# Mutating a minibinder against 6-carboxy-5,6,7,8-tetrahydropterin synthase

The target was 6-carboxy-5,6,7,8-tetrahydropterin synthase from the Terrabacteria group.

Target sequence: MYEVGVIAQFEAAHRLEGNFGPATRMHGHTYRLEAIVSGERLQADGTLFDITRLQEAVNAIVADLHYRDLGTVAGLENVNTTAENVARYCWDRIAAAIRGVGLMTLTVRIWENPQAFASYQSRLEG

Starting binder sequence: QNAEIGVAPNPDYTFAIVRFDDGNVVFFFLDNDGNPDDTFFTVGDADDGDYKFYDLDDPGASDDDYELALEALELAEAAGVDAAAALRALRRRR

Here is the predicted structure of the unmutated complex.
């Protein structure tokens, strides 16, 4: 299984609903986003796929989320903005942007701090 | 000190972020009516991930966090954020 990945950071604010203690007040994070595509088969040129497509998709997400209150972002306004739900939001948009041939799996990891992450992983349509 | 400043709409607050070149980040939630009791900030480091939450009149803020918040809020005001009430409140602590 080969992997190619892109990493980005963005600053955003949110609050969580429910029994989350201090996180129920508005607060900020420097998020780290990791997007990883994996597959078993290289193209003739030795690449898994064109990584610039992944980079462009990630850049578009950073532009949408950077310096935002996540609770006001279209597509996130109806969910609790946990790292899991943010990971799924990013996954859906990256998958749509890189939809194509031969891709096996997309994994998106969201780090709210350098020590812990949540992720969403699913197969891309092939 | 160089800093990036972002401002975003929110129904209850003017949301402003000041990110310094050294990795320090201050998030301000400035009450849209200018009430300092409803204004607060969080301080963190992009590499640390441990955020600290303060009301403007919070006596528990460290001198370092207070000075960073003051510097950040002054930069945000210079960039056009309506921060005068919050600055007055923050400066009263010294």
């Amino acid at each position: 299984m080969y992997e190619v990945g892109v990493i980005a950071q963005f600053e955003a604010a949110h609050r969580l609903e429910g029994n989350f203690g201090p996180a129920t007040r508005m607060h900020g994070h420097t998020y780290r986003l990791e997007a990883i595509v994996s597959g078993e088969r290289l193209q003739a040129d030795g690449t898994l796929f064109d990584i610039t497509r992944l980079q462009e998709a990630v850049n578009a997400i950073v532009a949408d989320l950077h310096y935002r209150d996540l609770g006001t972002v279209a597509g996130l306004e109806n969910v609790n903005t946990t790292a899991e739900n943010v990971a799924r939001y990013c996954w859906d948009r990256i998958a749509a942007a890189i939809r194509g041939v031969g891709l096996m799996t997309l994994t998106v990891r969201i780090w709210e701090n350098p020590q812990a992450f949540a992720s969403y992983q699913s197969r891309l349509e092939g | 000190q160089n800093a990036e400043i972002g401002v975003a709409p929110n129904p209850d607050y003017t949301f402003a972020i000041v990110r310094f070149d050294d990795g320090n980040v201050v998030f301000f939630f400035l009450d849209n009516d200018g009430n300092p009791d409803d204004t607060f900030f969080t301080v963190g480091d992009a590499d640390d991930g441990d955020y600290k939450f303060y009301d403007l009149d919070d006596p528990g803020a460290s001198d370092d966090d207070y000075e960073l918040a003051l510097e950040a809020l002054e930069l945000a005001e210079a960039a056009g954020v309506d921060a005068a009430a919050a600055l007055r409140a923050l400066r009263r602590r010294r």

All structures and effects on binding described here came from calculation, not from experiment.

## Leucine in place of Gly49, serine in place of Tyr51

The first mutant changed the binder's fifth strand, with leucine in place of Gly49 and serine in place of Tyr51. The starting sequence, which served as the working design, could not be placed reliably on the target, so its residues had no assignable contacts. Predicted affinity stayed about level. Leu49 lay against target His29 and Ser51 found no lasting partner; neither was kept.

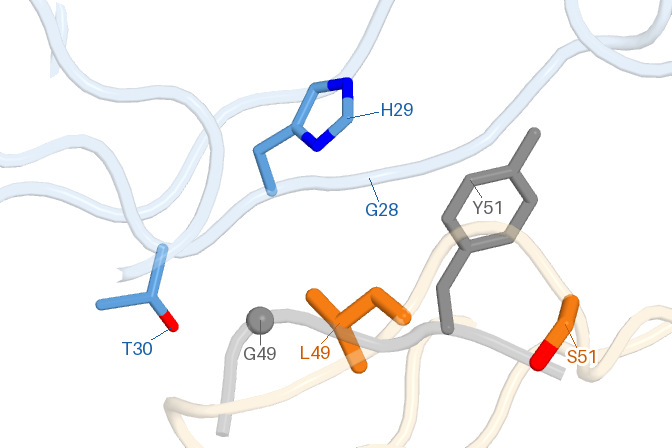
Leucine in place of Gly49 and serine in place of Tyr51 near target Gly28, His29 and Thr30, with the old binder overlaid on the new pose, old side chains gray, new ones orange and target residues blue. The close-ups each come from a single predicted structure, whose polar contacts are dashed; the text follows the consensus of the predictions, so the two can differ.

## Leucine in place of both Glu4 and Phe27

Leucine replaced both the charged Glu4 on the binder's first strand and the aromatic Phe27 on its third. The calculation disfavored the pair, which was dropped. The binding geometry remained uncertain, so contacts could not explain the loss.

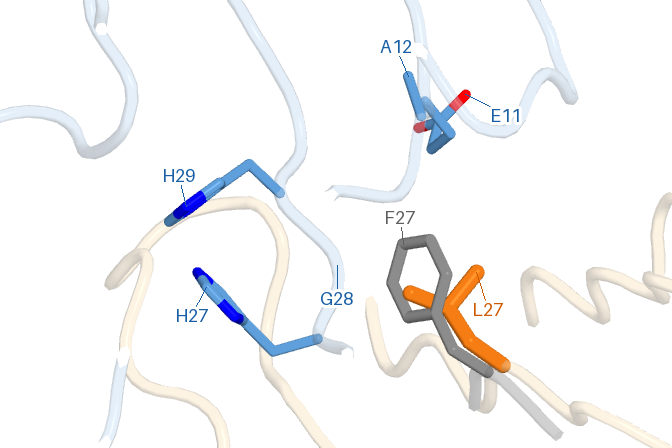
Leucine in place of Phe27, with target Glu11, Ala12, His27, Gly28 and His29.

## Glutamate in place of Arg19

Glutamate in place of Arg19 reversed a charge on the binder's second strand. The mutant was predicted to bind about as well as the working design. It too lacked a dependable position on the target, and arginine stayed.

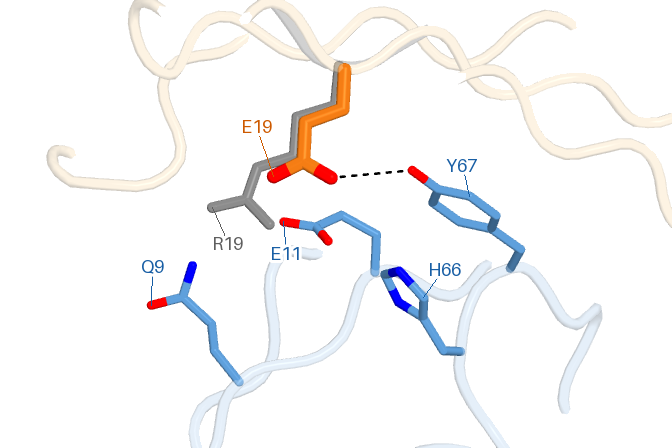
Glutamate in place of Arg19, with target Gln9, Glu11, His66 and Tyr67.

## Aspartate in place of Pro9, phenylalanine in place of Asp48

This mutant had aspartate in place of Pro9 on the binder's first strand and phenylalanine in place of Asp48 in a loop. It came out neither ahead nor behind in the prediction and was set aside. Asp9 made no consistent contact, and Phe48 only grazed target Asn113 and Pro114, probably burying little of its ring.

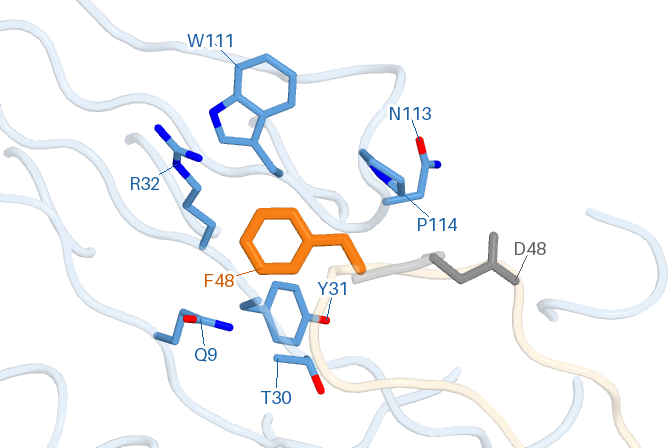
Phenylalanine in place of Asp48, with target residues including Thr30, Asn113 and Pro114 and the old binder overlaid on the new pose.

## Tyrosine in place of Glu4

Tyrosine in place of Glu4 put an aromatic ring on the binder's first strand. Expected affinity hardly moved, so the working design stood. Tyr4 rested against target Tyr67 and hydrogen-bonded to it through the binder's backbone, a reminder that a plausible contact need not bring a gain.

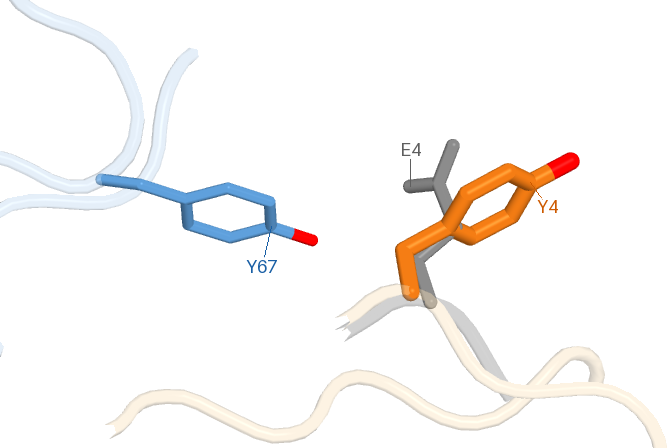
Tyrosine in place of Glu4, with target Tyr67.

## Methionine in place of Glu4, valine in place of Ile5

The same strand next received methionine in place of Glu4 and valine in place of Ile5. The calculation showed no real preference, and neither mutation was retained. Both new residues merely brushed target Tyr67, presumably too lightly to matter.

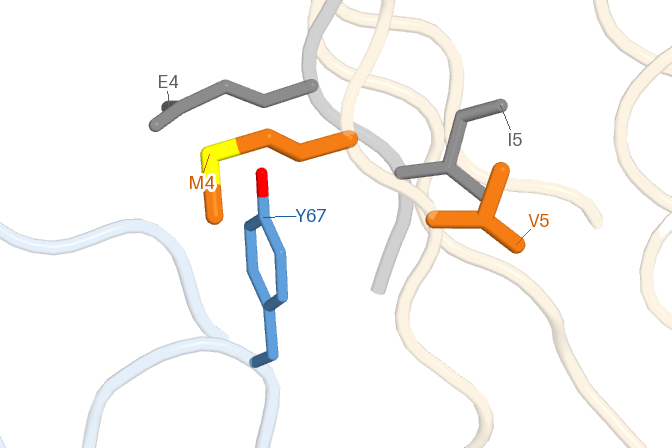
Methionine in place of Glu4 and valine in place of Ile5, with target Tyr67.

## Valine in place of Gly44

On the binder's fourth strand, valine in place of Gly44 added a branched side chain where there had been none. Predicted affinity rose, and this mutant became the working design, now with a pose from which contacts could be read. Val44 itself scarcely reached target Gly28. Because valine suits strands and glycine is very flexible, the benefit may have come from a steadier sheet.

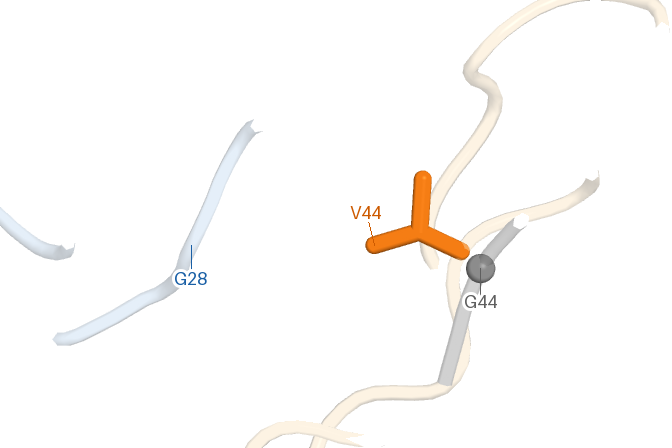
Valine in place of Gly44, with target Gly28.

## Tyrosine in place of Ile17, asparagine in place of Phe27

Tyrosine replaced binder Ile17, a second-strand residue lying against target Glu11 and Tyr67, and asparagine replaced Phe27, which covered target Glu11, Gly28 and His29. The mutant was predicted to bind worse and was dropped.

Tyr17 kept isoleucine's partners, but Asn27 managed only a faint contact with target Gly28. Elsewhere, binder Ala8 met target Tyr67, while contacts with target Arg25, Arg68 and Asp69 were lost. Removing the broad ring was a likely cause, although the two mutations were not separated.

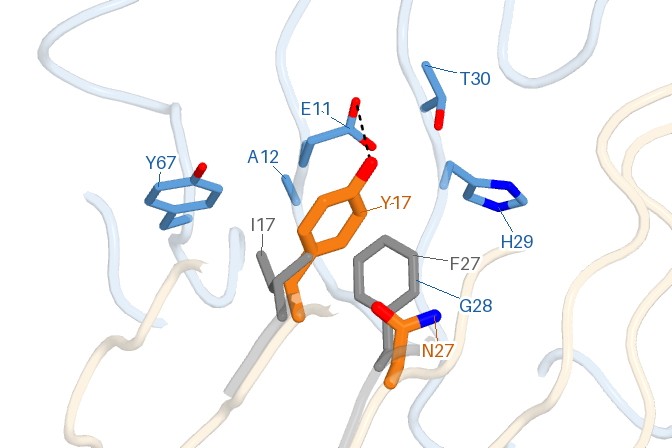
Tyrosine in place of Ile17 and asparagine in place of Phe27, with target residues including Glu11, Gly28, His29 and Tyr67.

## Leucine in place of Phe40, proline in place of Asp47

Leucine replaced Phe40, which sat on the binder's fourth strand against target Arg25 and Met26, and proline replaced Asp47, a loop residue skimming target Pro114 and Gln115. Predicted binding was essentially unchanged, and the pair was not kept.

Leu40 retained only target Met26, and Pro47 had no stable partner. Binder Phe53 left target Arg25, but binder Phe27 gained target Ala12, and binder Thr42 shifted from target His27 to Gly28. These losses and gains may have offset one another.

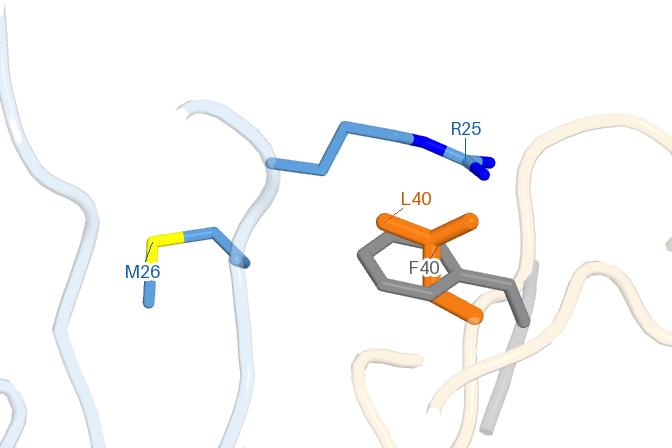
Leucine in place of Phe40, with target Arg25 and Met26.

## Lysine in place of Tyr13, isoleucine in place of Thr42

Lysine replaced Tyr13, which touched target Met26 from the binder's second strand, and isoleucine replaced Thr42, which touched target His27 from the fourth. Predicted affinity fell sharply, and both were discarded. The mutant could no longer be positioned with confidence. Trading a ring for a charge, or a small polar side chain for a larger nonpolar one, might have disrupted the fit, but no contacts were available to decide.

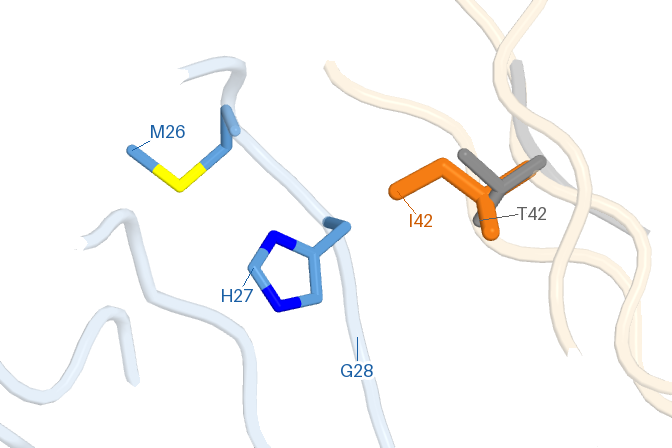
Isoleucine in place of Thr42, with target Met26, His27 and Gly28.

## Histidine in place of Phe27, tryptophan in place of Phe29

Two rings on the binder's third strand changed together. Histidine replaced Phe27, over target Glu11, Gly28 and His29, and tryptophan replaced Phe29, over target Ala13, Met26 and His27. The mutant came out behind in the prediction, so both phenylalanines stayed.

The new histidine hydrogen-bonded to target Glu11 and to the backbone of target Gly28 and His29. Trp29 reached target Asp69, but both it and binder Thr42 lost target His27. Polar groups must shed water to enter an interface, so the new bonds may not have repaid that cost and the disturbed packing.

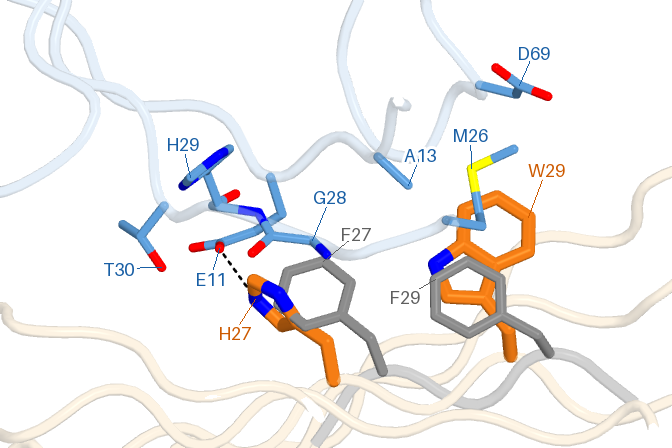
Histidine in place of Phe27 and tryptophan in place of Phe29, with target residues including Glu11, Ala13, Met26, Gly28, His29 and Asp69.

## Phenylalanine in place of Glu4, serine in place of Asp47

Phenylalanine replaced binder Glu4, which just reached target Tyr67, and serine replaced Asp47, on the fringe of target Pro114 and Gln115. Expected affinity was about the same, leaving the working design unchanged. Phe4 settled against target Tyr67, while Ser47 remained peripheral. As with tyrosine earlier, a ring at position 4 brought no evident advantage.

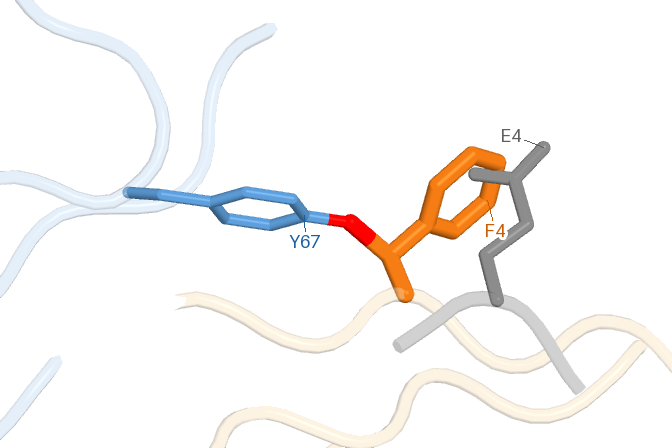
Phenylalanine in place of Glu4, with target Tyr67.

## Leucine in place of Phe15, methionine in place of Gly49

Leucine replaced Phe15, which contacted target Ala13, Tyr67 and Arg68 from the binder's second strand, and methionine replaced Gly49, which grazed target Asn113 and Pro114. The calculation strongly favored this mutant, and it became the working design.

Leu15 fitted against target Ala13, Arg68 and Asp69, and Met49 against target Thr30 and Pro114. Binder Tyr13, Phe27 and Thr42 gained contacts with target Asp69, Ala12 and Gly28, respectively, although binder Asn10 lost its hydrogen bond to target Asp69. The smaller leucine may have let the sheet seat more closely, but neither mutation was tested alone.

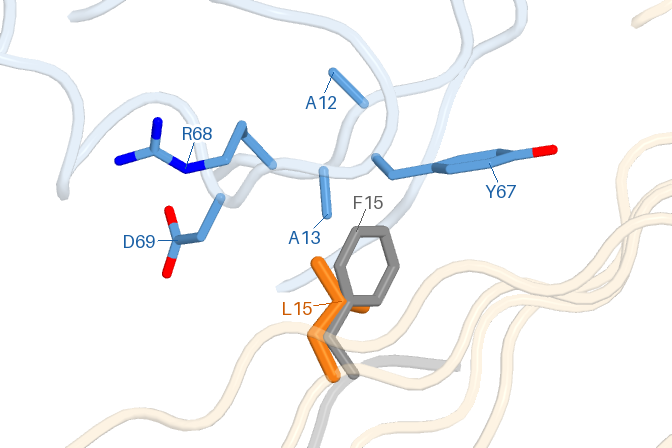
Leucine in place of Phe15, with target Ala12, Ala13, Tyr67, Arg68 and Asp69.

## Glutamine in place of Ala8

Glutamine in place of Ala8 lengthened a first-strand binder residue that had hardly touched target Tyr67. The mutation was expected to enhance affinity and joined the working design. Gln8 lay along target Arg68 and hydrogen-bonded to target Thr72 and the backbone of target Asp69. Its amide probably helped by reaching polar groups that alanine could neither reach nor bond with.

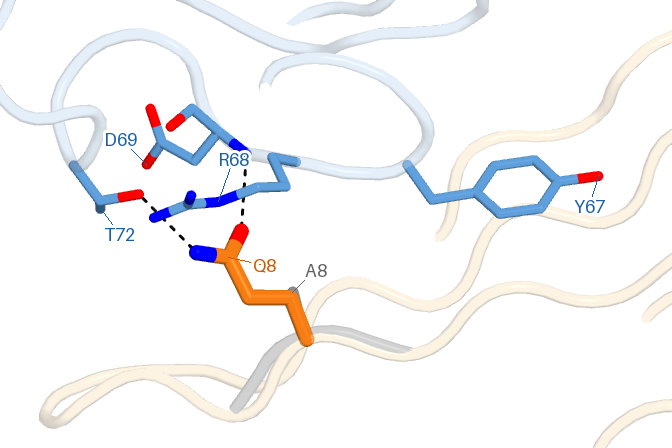
Glutamine in place of Ala8, with target Tyr67, Arg68, Asp69 and Thr72.

## Leucine in place of Asn10, glycine in place of Met49

Leucine replaced Asn10 on the binder's first strand, by then only in glancing contact with target Asp69 and Thr72. Glycine returned in place of Met49, which lay against target Thr30 and Pro114. The mutant came out ahead in the prediction and became the working design.

Leu10 leaned on target Thr72, whose methyl group could suit a nonpolar partner. Gly49 again only skimmed target Asn113 and Pro114, and hydrogen bonds from binder Glu4 to target Tyr67 and from binder Thr42 to target Gly28 disappeared. Methionine thus seemed dispensable, suggesting without proving that Leu15 had driven the earlier gain.

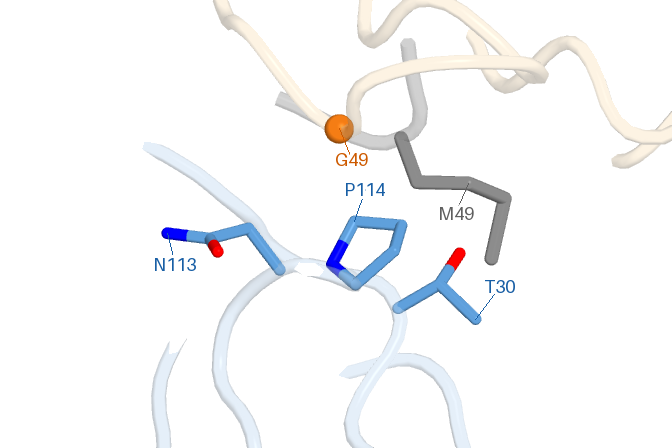
Glycine in place of Met49, with target Thr30, Asn113 and Pro114.

## Tyrosine in place of Val25

Tyrosine in place of Val25 enlarged a third-strand binder residue that rested on target Glu11. The mutant was predicted to bind far worse, and valine stayed. Tyr25 left target Glu11 for His29 and Thr30, hydrogen-bonding to the latter's side chain and backbone. The contacts alone did not explain so large a loss; perhaps the ring was too bulky to fit without strain.

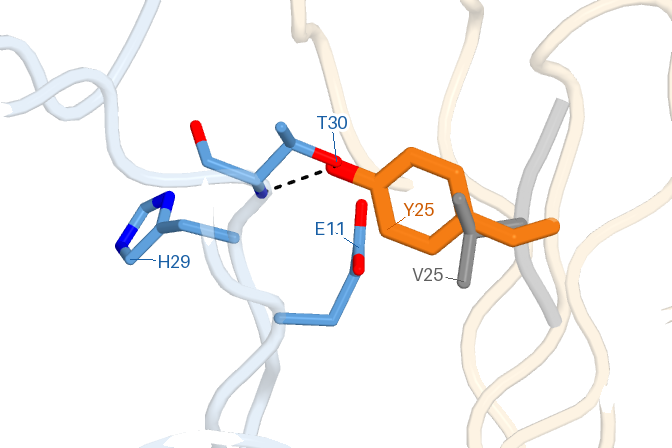
Tyrosine in place of Val25, with target Glu11, His29 and Thr30.

## Valine in place of Ile17, tryptophan in place of Phe27

Valine replaced binder Ile17, which contacted target Glu11 and Tyr67, and tryptophan replaced Phe27, which spanned target Glu11, Ala12, Gly28 and His29. The pair was expected to reduce affinity and was not kept.

Val17 fell short of target Glu11, and Trp27 gained target Ala13 while losing His29. Binder Glu4 regained its hydrogen bond to target Tyr67. Either size change could have loosened the fit across the target's strands.

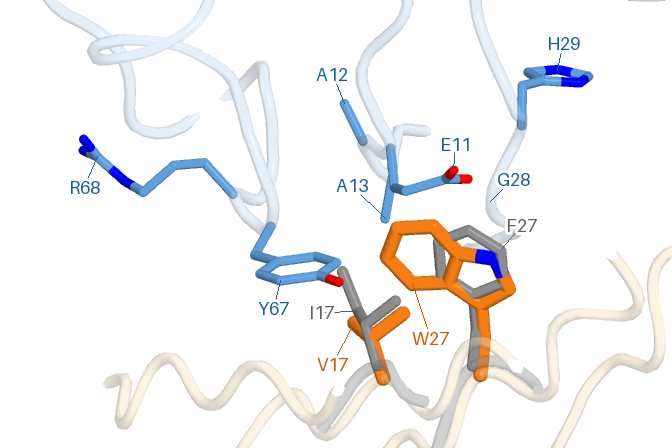
Tryptophan in place of Phe27 and valine in place of Ile17, with target residues including Glu11, Ala13, His29 and Tyr67.

## The final design

The best design overall carried glutamine in place of Ala8, leucine in place of both Asn10 and Phe15, and valine in place of Gly44. It was predicted to bind far better than the start, with a confidently modelled interface.

Final binder sequence: QNAEIGVQPLPDYTLAIVRFDDGNVVFFFLDNDGNPDDTFFTVVDADDGDYKFYDLDDPGASDDDYELALEALELAEAAGVDAAAALRALRRRR

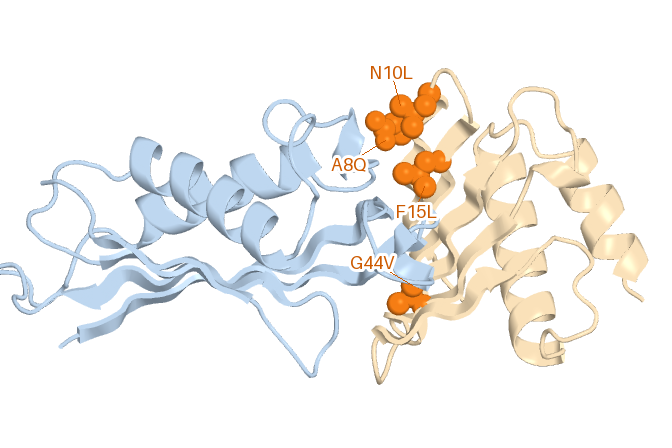
The whole final complex, with the target pale blue, the binder pale orange and side chains that differ from the start as orange spheres.

## What this target wants from a binder

The predictions favored a largely nonpolar sheet face laid across the target's strands. At its center, binder Phe27 covered target Glu11, Ala12, Gly28 and His29, while binder Phe29 met target Ala13, Met26 and His27. Binder Ile17 and Val25 flanked target Glu11, whose charge was paired in a salt bridge with binder Arg19. Binder Phe40, Thr42, Tyr51 and Phe53 extended the surface over target Pro22, Arg25, Met26, His27 and His29, and the backbone of binder Asp48 bonded to target Gln115.

Around target Arg68, Asp69 and Thr72, the favored designs combined leucines at binder positions 10 and 15 with hydrogen bonds from Gln8 and Tyr13. The calculation also preferred valine to glycine at position 44, probably as support for the sheet.

The predictions argued against tyrosine at binder position 25 and against lysine at 13 combined with isoleucine at 42. Every mutant that replaced Phe27 was also disfavored, though each carried a second mutation. Extra bulk at positions 4, 48 and 49 offered no clear benefit. Overall, the predictions favored closely fitting nonpolar side chains at the center, with new hydrogen bonds added at the edge, where they left that packing intact.